# Minibinder design against plasmid stabilization protein from Candidatus Lokiarchaeota

Target sequence: MADREWTIELSKSAEDNMDQILLHISQKISHQQVQAFLRGFYDTLEDIKRFPRMYAKLLDLDNPNIRHFIYNKYRIVYELIETERVIRILTIFHSRQQLRLSNII

Starting binder: MKEELKELIEVKEEFIKLLVKFSDAPEEKKEEIKKEALKILDKNPEIKELVKEVIEDPEVVAENDNELISEIKIKIEELIHENS

Folding the sequences together gives this model.
Amino acid sequence: MADREWTIELSKSAEDNMDQILLHISQKISHQQVQAFLRGFYDTLEDIKRFPRMYAKLLDLDNPNIRHFIYNKYRIVYELIETERVIRILTIFHSRQQLRLSNII
Amino acid sequence: MKEELKELIEVKEEFIKLLVKFSDAPEEKKEEIKKEALKILDKNPEIKELVKEVIEDPEVVAENDNELISEIKIKIEELIHENS
């Protein structure tokens, strides 16, 4: 009965990105606000598990499985690995920064 | 389920449907989808008031329209947690 649901995986790079973001904002906002930030991030990932293609394709790559969204000024780039039903978060960066394709590949 | 919580969940689901529709929409359809989002809020004035800070944020309004719909959905999710 367990048809495969999508699962979430943060790449090592995305884990490092998130760690640096949490360190940075913890110096500016309360612990409760940091927890709310993190909860909202994972809530958005839960929505993506239900609708993997809800956000726009990253057109620079001509790959319909690489998509991206904005969460609280941060851009998140993720990949749909359909054979494993894994949503892999590839990189997370401040949306004012330019995307570097080397961070994806 | 509280009536307020049920309404929040229903509106969140409508916004998710709009995001799915928007992500692959041709440019000429995007304005229609934005109007659809505003109509949903007009039909739910209590929720519209609760998310007005997002709607009135100039950084959100000035960015890509996809971010506006997404930021409203995110705010609704926060409200769902507060009422759970």

All structures and binding outcomes here are computed predictions, not measurements.

## Helix 1 and the far end of helix 4

Q: What happens to binding when the binder carries p.Glu13Asp/p.Leu19Tyr?

A: Predicted binding deteriorates sharply, so the starting design remains the current lead. Its Glu13 forms a salt bridge with target Arg50, and its Leu19 rests against target Met54 and Tyr55. The variant cannot be placed reliably. Tyrosine may fit poorly, but neither change is isolated.

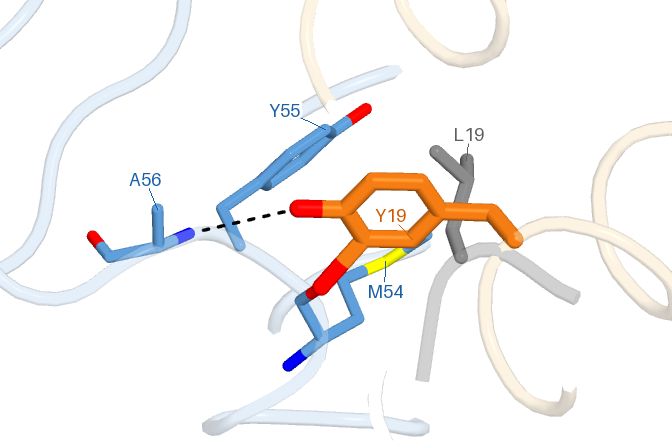
Close-up of p.Leu19Tyr, with the old side chain gray, the new one orange, and target Met54, Tyr55 and Ala56 blue. In every panel, a dashed line is a polar contact in that particular model; some don't hold up in repeat predictions, and the text doesn't count them.

Q: How does p.Ile16Met/p.Glu77Gln affect affinity?

A: Predicted affinity increases, making this the current lead. Met16 keeps isoleucine's contacts with target Asp47, Phe51 and Met54. Gln77 still touches target Asp43 but no longer places a negative charge beside Asp43 and Asp47. Reduced repulsion plausibly helps, though methionine may also contribute.

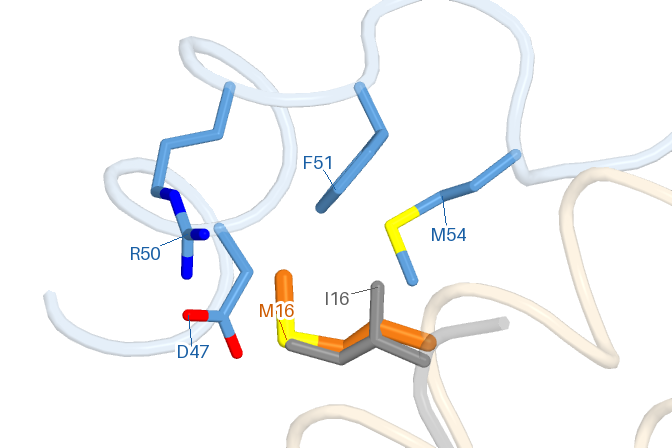
The p.Ile16Met change beside target Asp47, Arg50, Phe51 and Met54.

Q: Is p.Met16Ala/p.Leu19Ala affinity-enhancing, affinity-reducing or neutral?

A: Strongly affinity-reducing, by prediction, and not kept. The original side chains cover target Phe51, Met54 and Tyr55. No dependable complex emerges with alanines, which are probably too short to bury this hydrophobic patch.

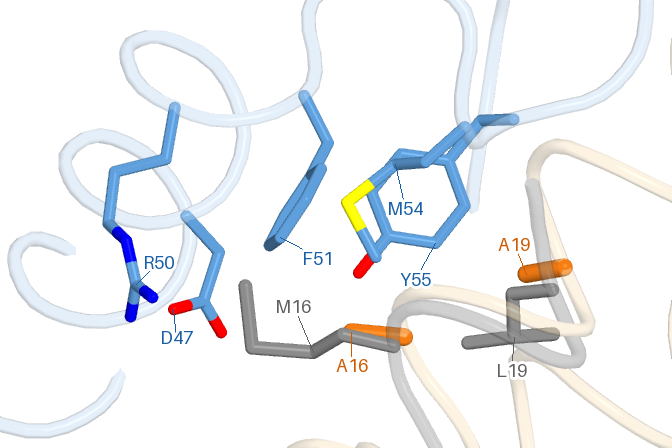
The p.Met16Ala/p.Leu19Ala changes with target Phe51, Met54 and Tyr55.

## Helix 4 and nearby positions

Q: Is p.Glu67Gln/p.Glu71Arg worth making?

A: Not for binding; little change is expected, and the lead stands. Gln67 trades a salt bridge with target Arg75 for a hydrogen bond to the backbone of target Ile70, which Arg71 also lies against. These gains and losses may cancel.

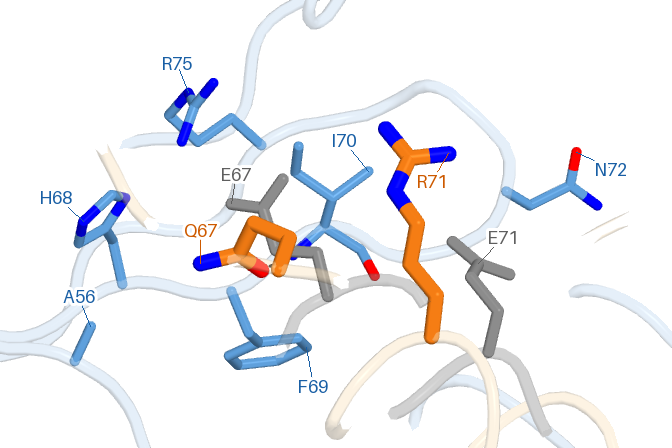
The p.Glu67Gln/p.Glu71Arg changes near target Ile70, Asn72 and Arg75.

Q: Good or bad for binding: p.Glu67Asp/p.Gln77Tyr?

A: Very bad, in the prediction. Asp67 retains the contacts with target Ile70 and Arg75, and Tyr77 adds a hydrogen bond to target Asp43. However, the binder shifts, bringing its Lys12 near the like-charged target Arg50 and breaking its His81 hydrogen bond to target Arg39. Tyrosine's bulk may be responsible.

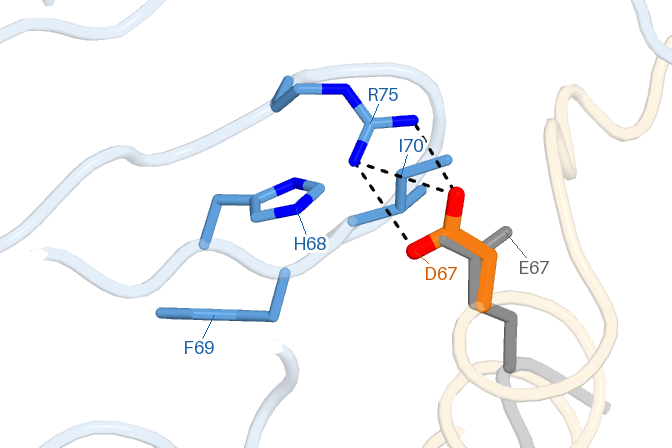
The p.Glu67Asp change beside target His68, Phe69, Ile70 and Arg75.

Q: Does p.Val61His/p.Glu71Ala reduce binding?

A: No, predicted binding holds, and the lead is unchanged. Neither valine nor histidine at binder loop position 61 engages the target steadily, and Glu71 only grazes target Ile70, so alanine apparently gives up little.

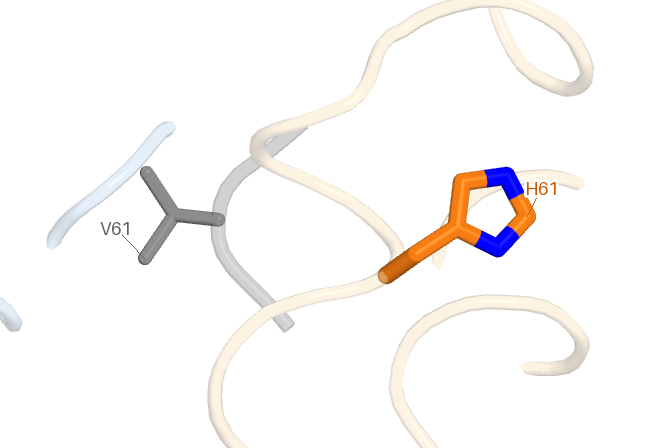
The p.Val61His change, with the old binder laid onto the new pose and no target residue close enough to draw.

Q: What happens to binding with p.Ser23Trp/p.Glu71Trp?

A: It is predicted to deteriorate. Ser23 hydrogen-bonds to the backbone of target Arg53, whereas Trp23 bonds to that of target Met54 and leans on Tyr55 and Ala56. Trp71 finds no stable partner, and binder Glu67 loses its packing against target Ile70. The large rings may disturb the fit.

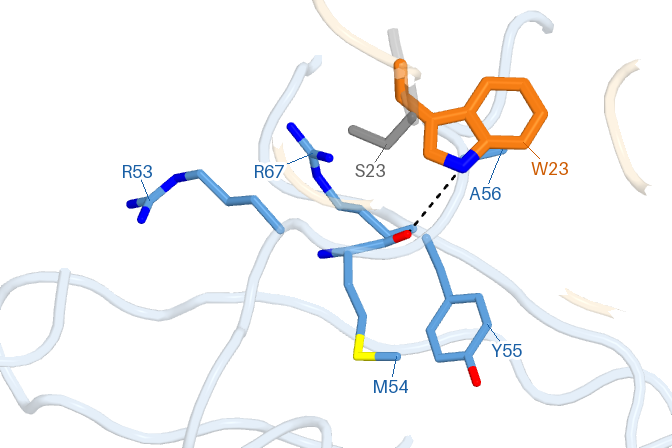
The p.Ser23Trp change with target Arg53, Met54, Tyr55 and Ala56.

Q: What is the effect of p.Lys73Val/p.Gln77Lys on affinity?

A: Computed affinity decreases greatly. Lys73 pairs with target Asp47 and hydrogen-bonds to target Tyr55; valine does neither. Lys77 forms its own bridge to Asp47, but binder Lys12 loses one. Moving the positive charge along the helix seems a poor substitute.

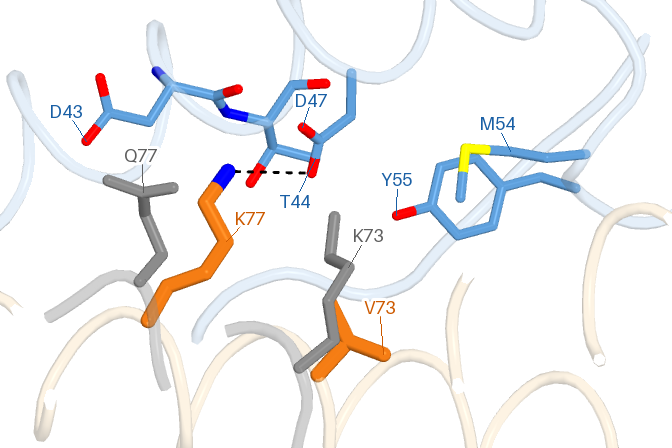
The p.Lys73Val/p.Gln77Lys changes near target Asp43, Asp47 and Tyr55.

## Across the two helices

Q: Does p.Val20Lys/p.His81Gln count as affinity-enhancing, affinity-reducing or neutral?

A: It is modelled as strongly affinity-reducing. In the lead, Val20 nestles against target Phe51 and Met54, while His81 hydrogen-bonds to target Arg39 and Asp43. The variant has no trustworthy placement. Burying lysine's charge is a likely cost, although losing histidine may matter too.

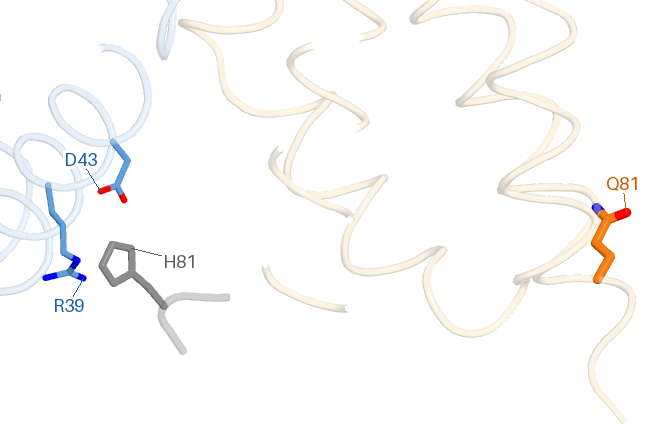
The p.His81Gln change near target Arg39 and Asp43, with the variant laid onto the earlier design's pose.

Q: Would p.Leu19Ser/p.Val61Met be worthwhile?

A: Probably not; binding is predicted to fall. Ser19 still reaches target Met54 but loses leucine's contact with target Tyr55. Binder position 61 has no steady partner before or after, so the small, polar serine is the likelier cause.

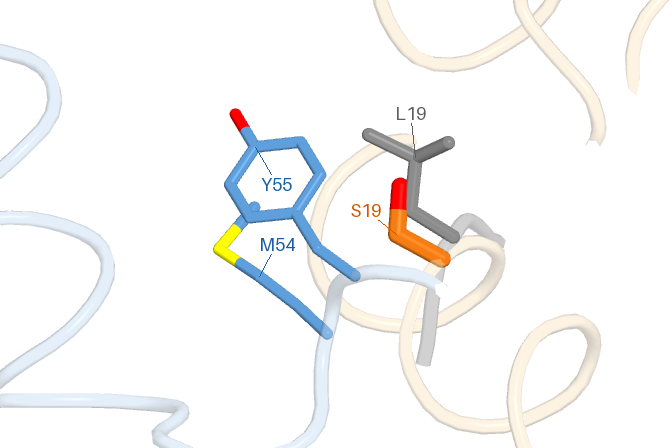
The p.Leu19Ser change beside target Met54 and Tyr55.

Q: Is p.Glu67Ile/p.Gln77Tyr good or bad for binding?

A: Very bad, as modelled. Ile67 touches target Ile70 but cannot pair with target Arg75, while Tyr77 stays against target Asp43. Binder Lys12 again approaches target Arg50. Both Tyr77 rounds share this repulsion, which casts suspicion on tyrosine without isolating it.

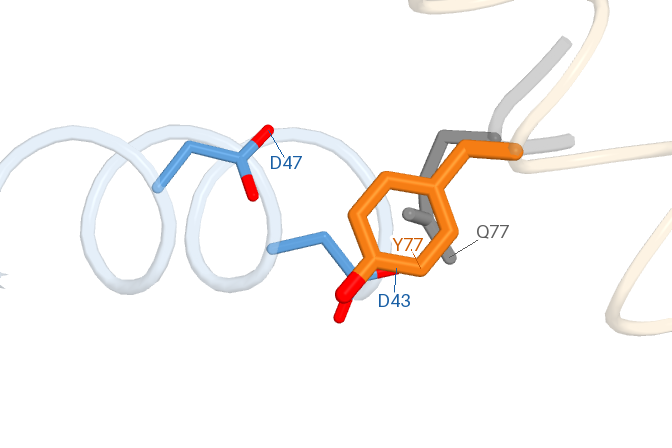
The p.Gln77Tyr change with target Asp43 and Asp47.

Q: Does p.Glu63Ile/p.Lys73Arg reduce binding?

A: Yes, predicted binding drops steeply. Binder position 63 only skims the target either way. Arg73 keeps the bridge to target Asp47 but loses the hydrogen bond to target Tyr55, and binder Glu67 no longer pairs with target Arg75. Positive charge alone may be insufficient at position 73.

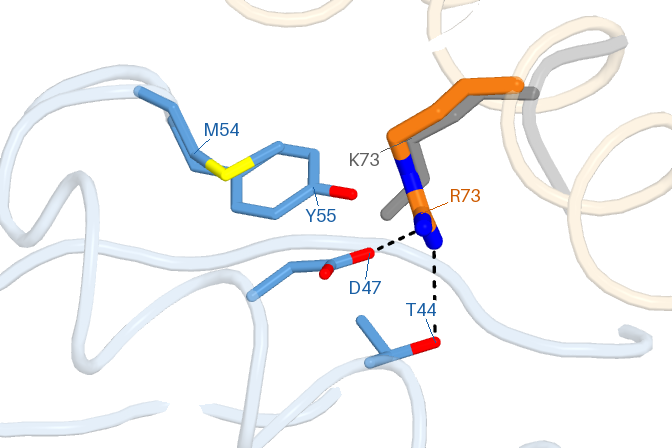
The p.Lys73Arg change among target Thr44, Asp47, Met54 and Tyr55.

Q: How does affinity respond to p.Glu71Asp/p.Glu78Gln?

A: No discernible effect is predicted, so the lead stays. The glutamates' glancing contacts with target Ile70 and Asn72 disappear. So do the bridges from binder Asp24 and Glu67 to target Arg67 and Arg75, suggesting that these are dispensable.

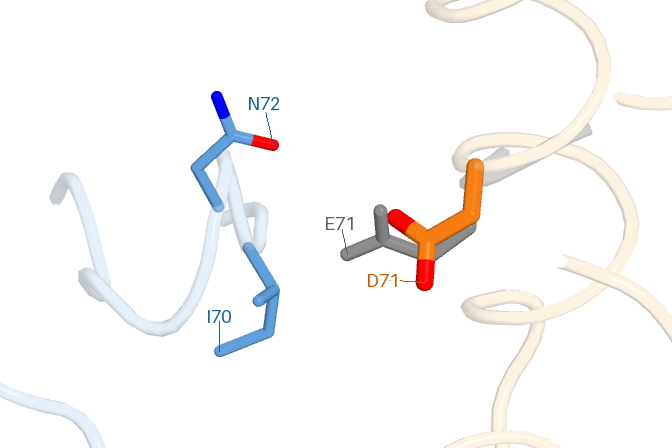
The p.Glu71Asp change near target Ile70 and Asn72.

Q: Is p.Met16Arg/p.Leu19Met enhancing, reducing or neutral for affinity?

A: Strongly reducing, by prediction. Met16 and Leu19 cover the target's patch around Met54, and no reliable complex is found after their replacement. Arginine's charge probably suits that surface poorly despite nearby target Asp47, but Met19 could share the blame.

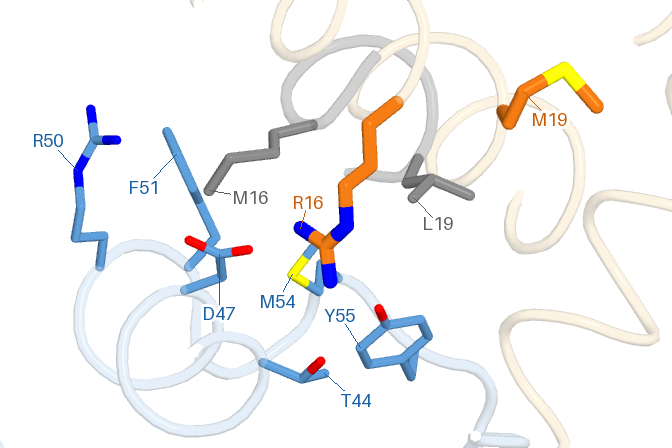
The p.Met16Arg/p.Leu19Met variant laid onto the earlier design's pose, near target Asp47, Phe51, Met54 and Tyr55.

Q: Is there anything to gain from p.Glu13Asp/p.Met16Leu?

A: Not for binding; it is expected to stay level, and neither change is kept. Asp13 preserves the bridge to target Arg50, and Leu16 meets target Asp47, Phe51 and Met54 as methionine does. Tolerance of Asp13 here points toward Tyr19 as the first round's problem.

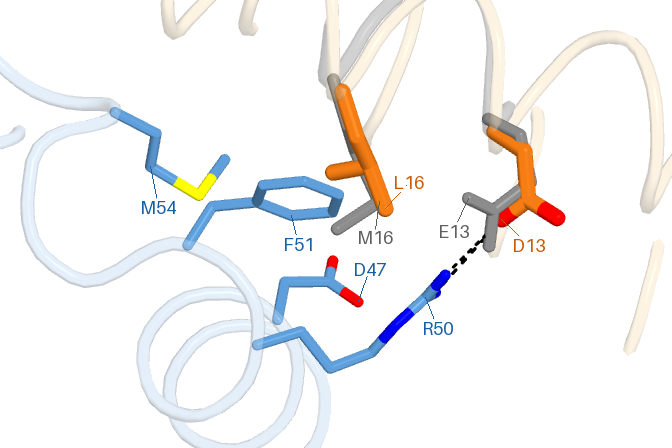
The p.Glu13Asp/p.Met16Leu changes with target Asp47, Arg50, Phe51 and Met54.

## Around target Tyr55 and Ile70

Q: Good or bad for binding: p.Glu63Gln/p.Ser70Val?

A: Good, according to the prediction, and this becomes the current lead. Val70 replaces serine's hydrogen bond to target Tyr55 with nonpolar packing, while binder position 63 stays peripheral. Binder Val61 now meets target Ile70 and Ser95, and binder Ile74 reaches target Thr44. A snugger fit may explain the pair's benefit.

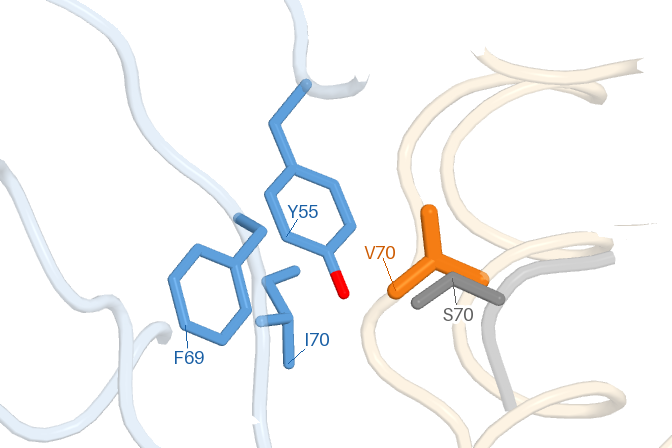
The p.Ser70Val change beside target Tyr55, Phe69 and Ile70.

Q: Does p.Val70Thr/p.His81Thr reduce binding?

A: Yes, modelled binding weakens. Thr70 still touches target Tyr55 but is more polar than valine. Thr81 stays against target Arg39 yet loses histidine's packing and hydrogen bond with target Asp43. The new contacts of binder Val61 and Ile74 also vanish; either change could be responsible.

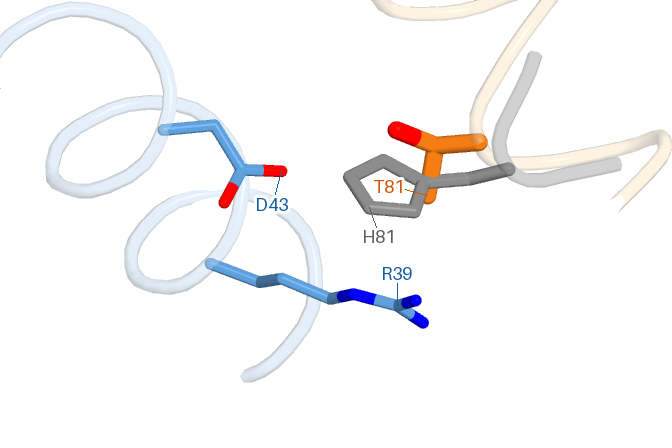
The p.His81Thr change near target Arg39 and Asp43.

Q: What happens to binding with p.Leu19Ser/p.Asn66Gly?

A: It is expected to deteriorate. Ser19 keeps contact with target Met54, but binder Ser23 loses it, and binder Val61 disengages. Gly66 gives up a faint touch on target Ala56. A second setback with Ser19 suggests that leucine's bulk matters, though glycine may also loosen helix 4.

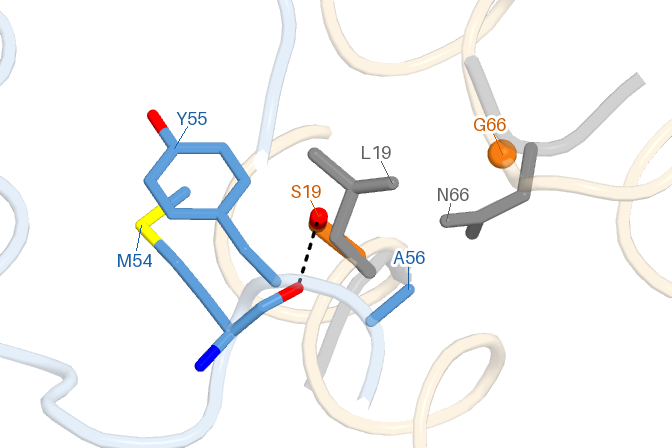
The p.Leu19Ser/p.Asn66Gly changes with target Met54, Tyr55 and Ala56.

Q: What effect does p.Glu59Asn/p.Glu71Phe have on affinity?

A: None is discernible in the prediction, so the lead is retained. Asn59 loses the salt bridge to target Lys73. Phe71 settles against target Ile70 while binder Val61 leaves it, possibly an even trade.

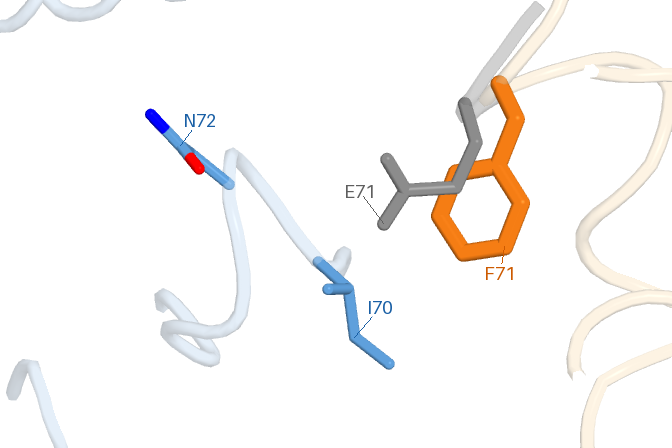
The p.Glu71Phe change beside target Ile70 and Asn72.

## The whole interface

The best design carries p.Ile16Met/p.Glu63Gln/p.Ser70Val/p.Glu77Gln and is predicted to bind far better than the starting binder.

Final sequence: MKEELKELIEVKEEFMKLLVKFSDAPEEKKEEIKKEALKILDKNPEIKELVKEVIEDPEVVAQNDNELIVEIKIKIQELIHENS

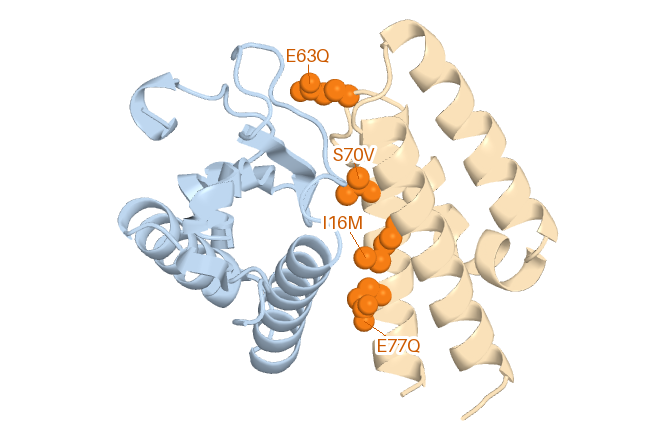
The final complex, with the target pale blue, the binder pale orange and side chains that differ from the start as orange spheres.

The predictions favor nonpolar cover for target Phe51, Met54 and Tyr55: methionine or leucine at binder position 16, leucine at 19, and valine at 20 and 70, with a small serine at 23 alongside. Facing target Asp43 and Asp47, they favor binder Lys12 and Lys73 for salt bridges, His81 for hydrogen bonding, and neutral glutamine at 77. Binder position 71 accepts varied side chains with little computed effect.

Because the changes come in pairs, individual warnings remain inferences. The predictions argue against charges at binder positions 16 and 20, shrinking 16 or 19, tyrosine at 19 or 77, tryptophan at 23, an acid at 77, and replacing Lys73 or His81.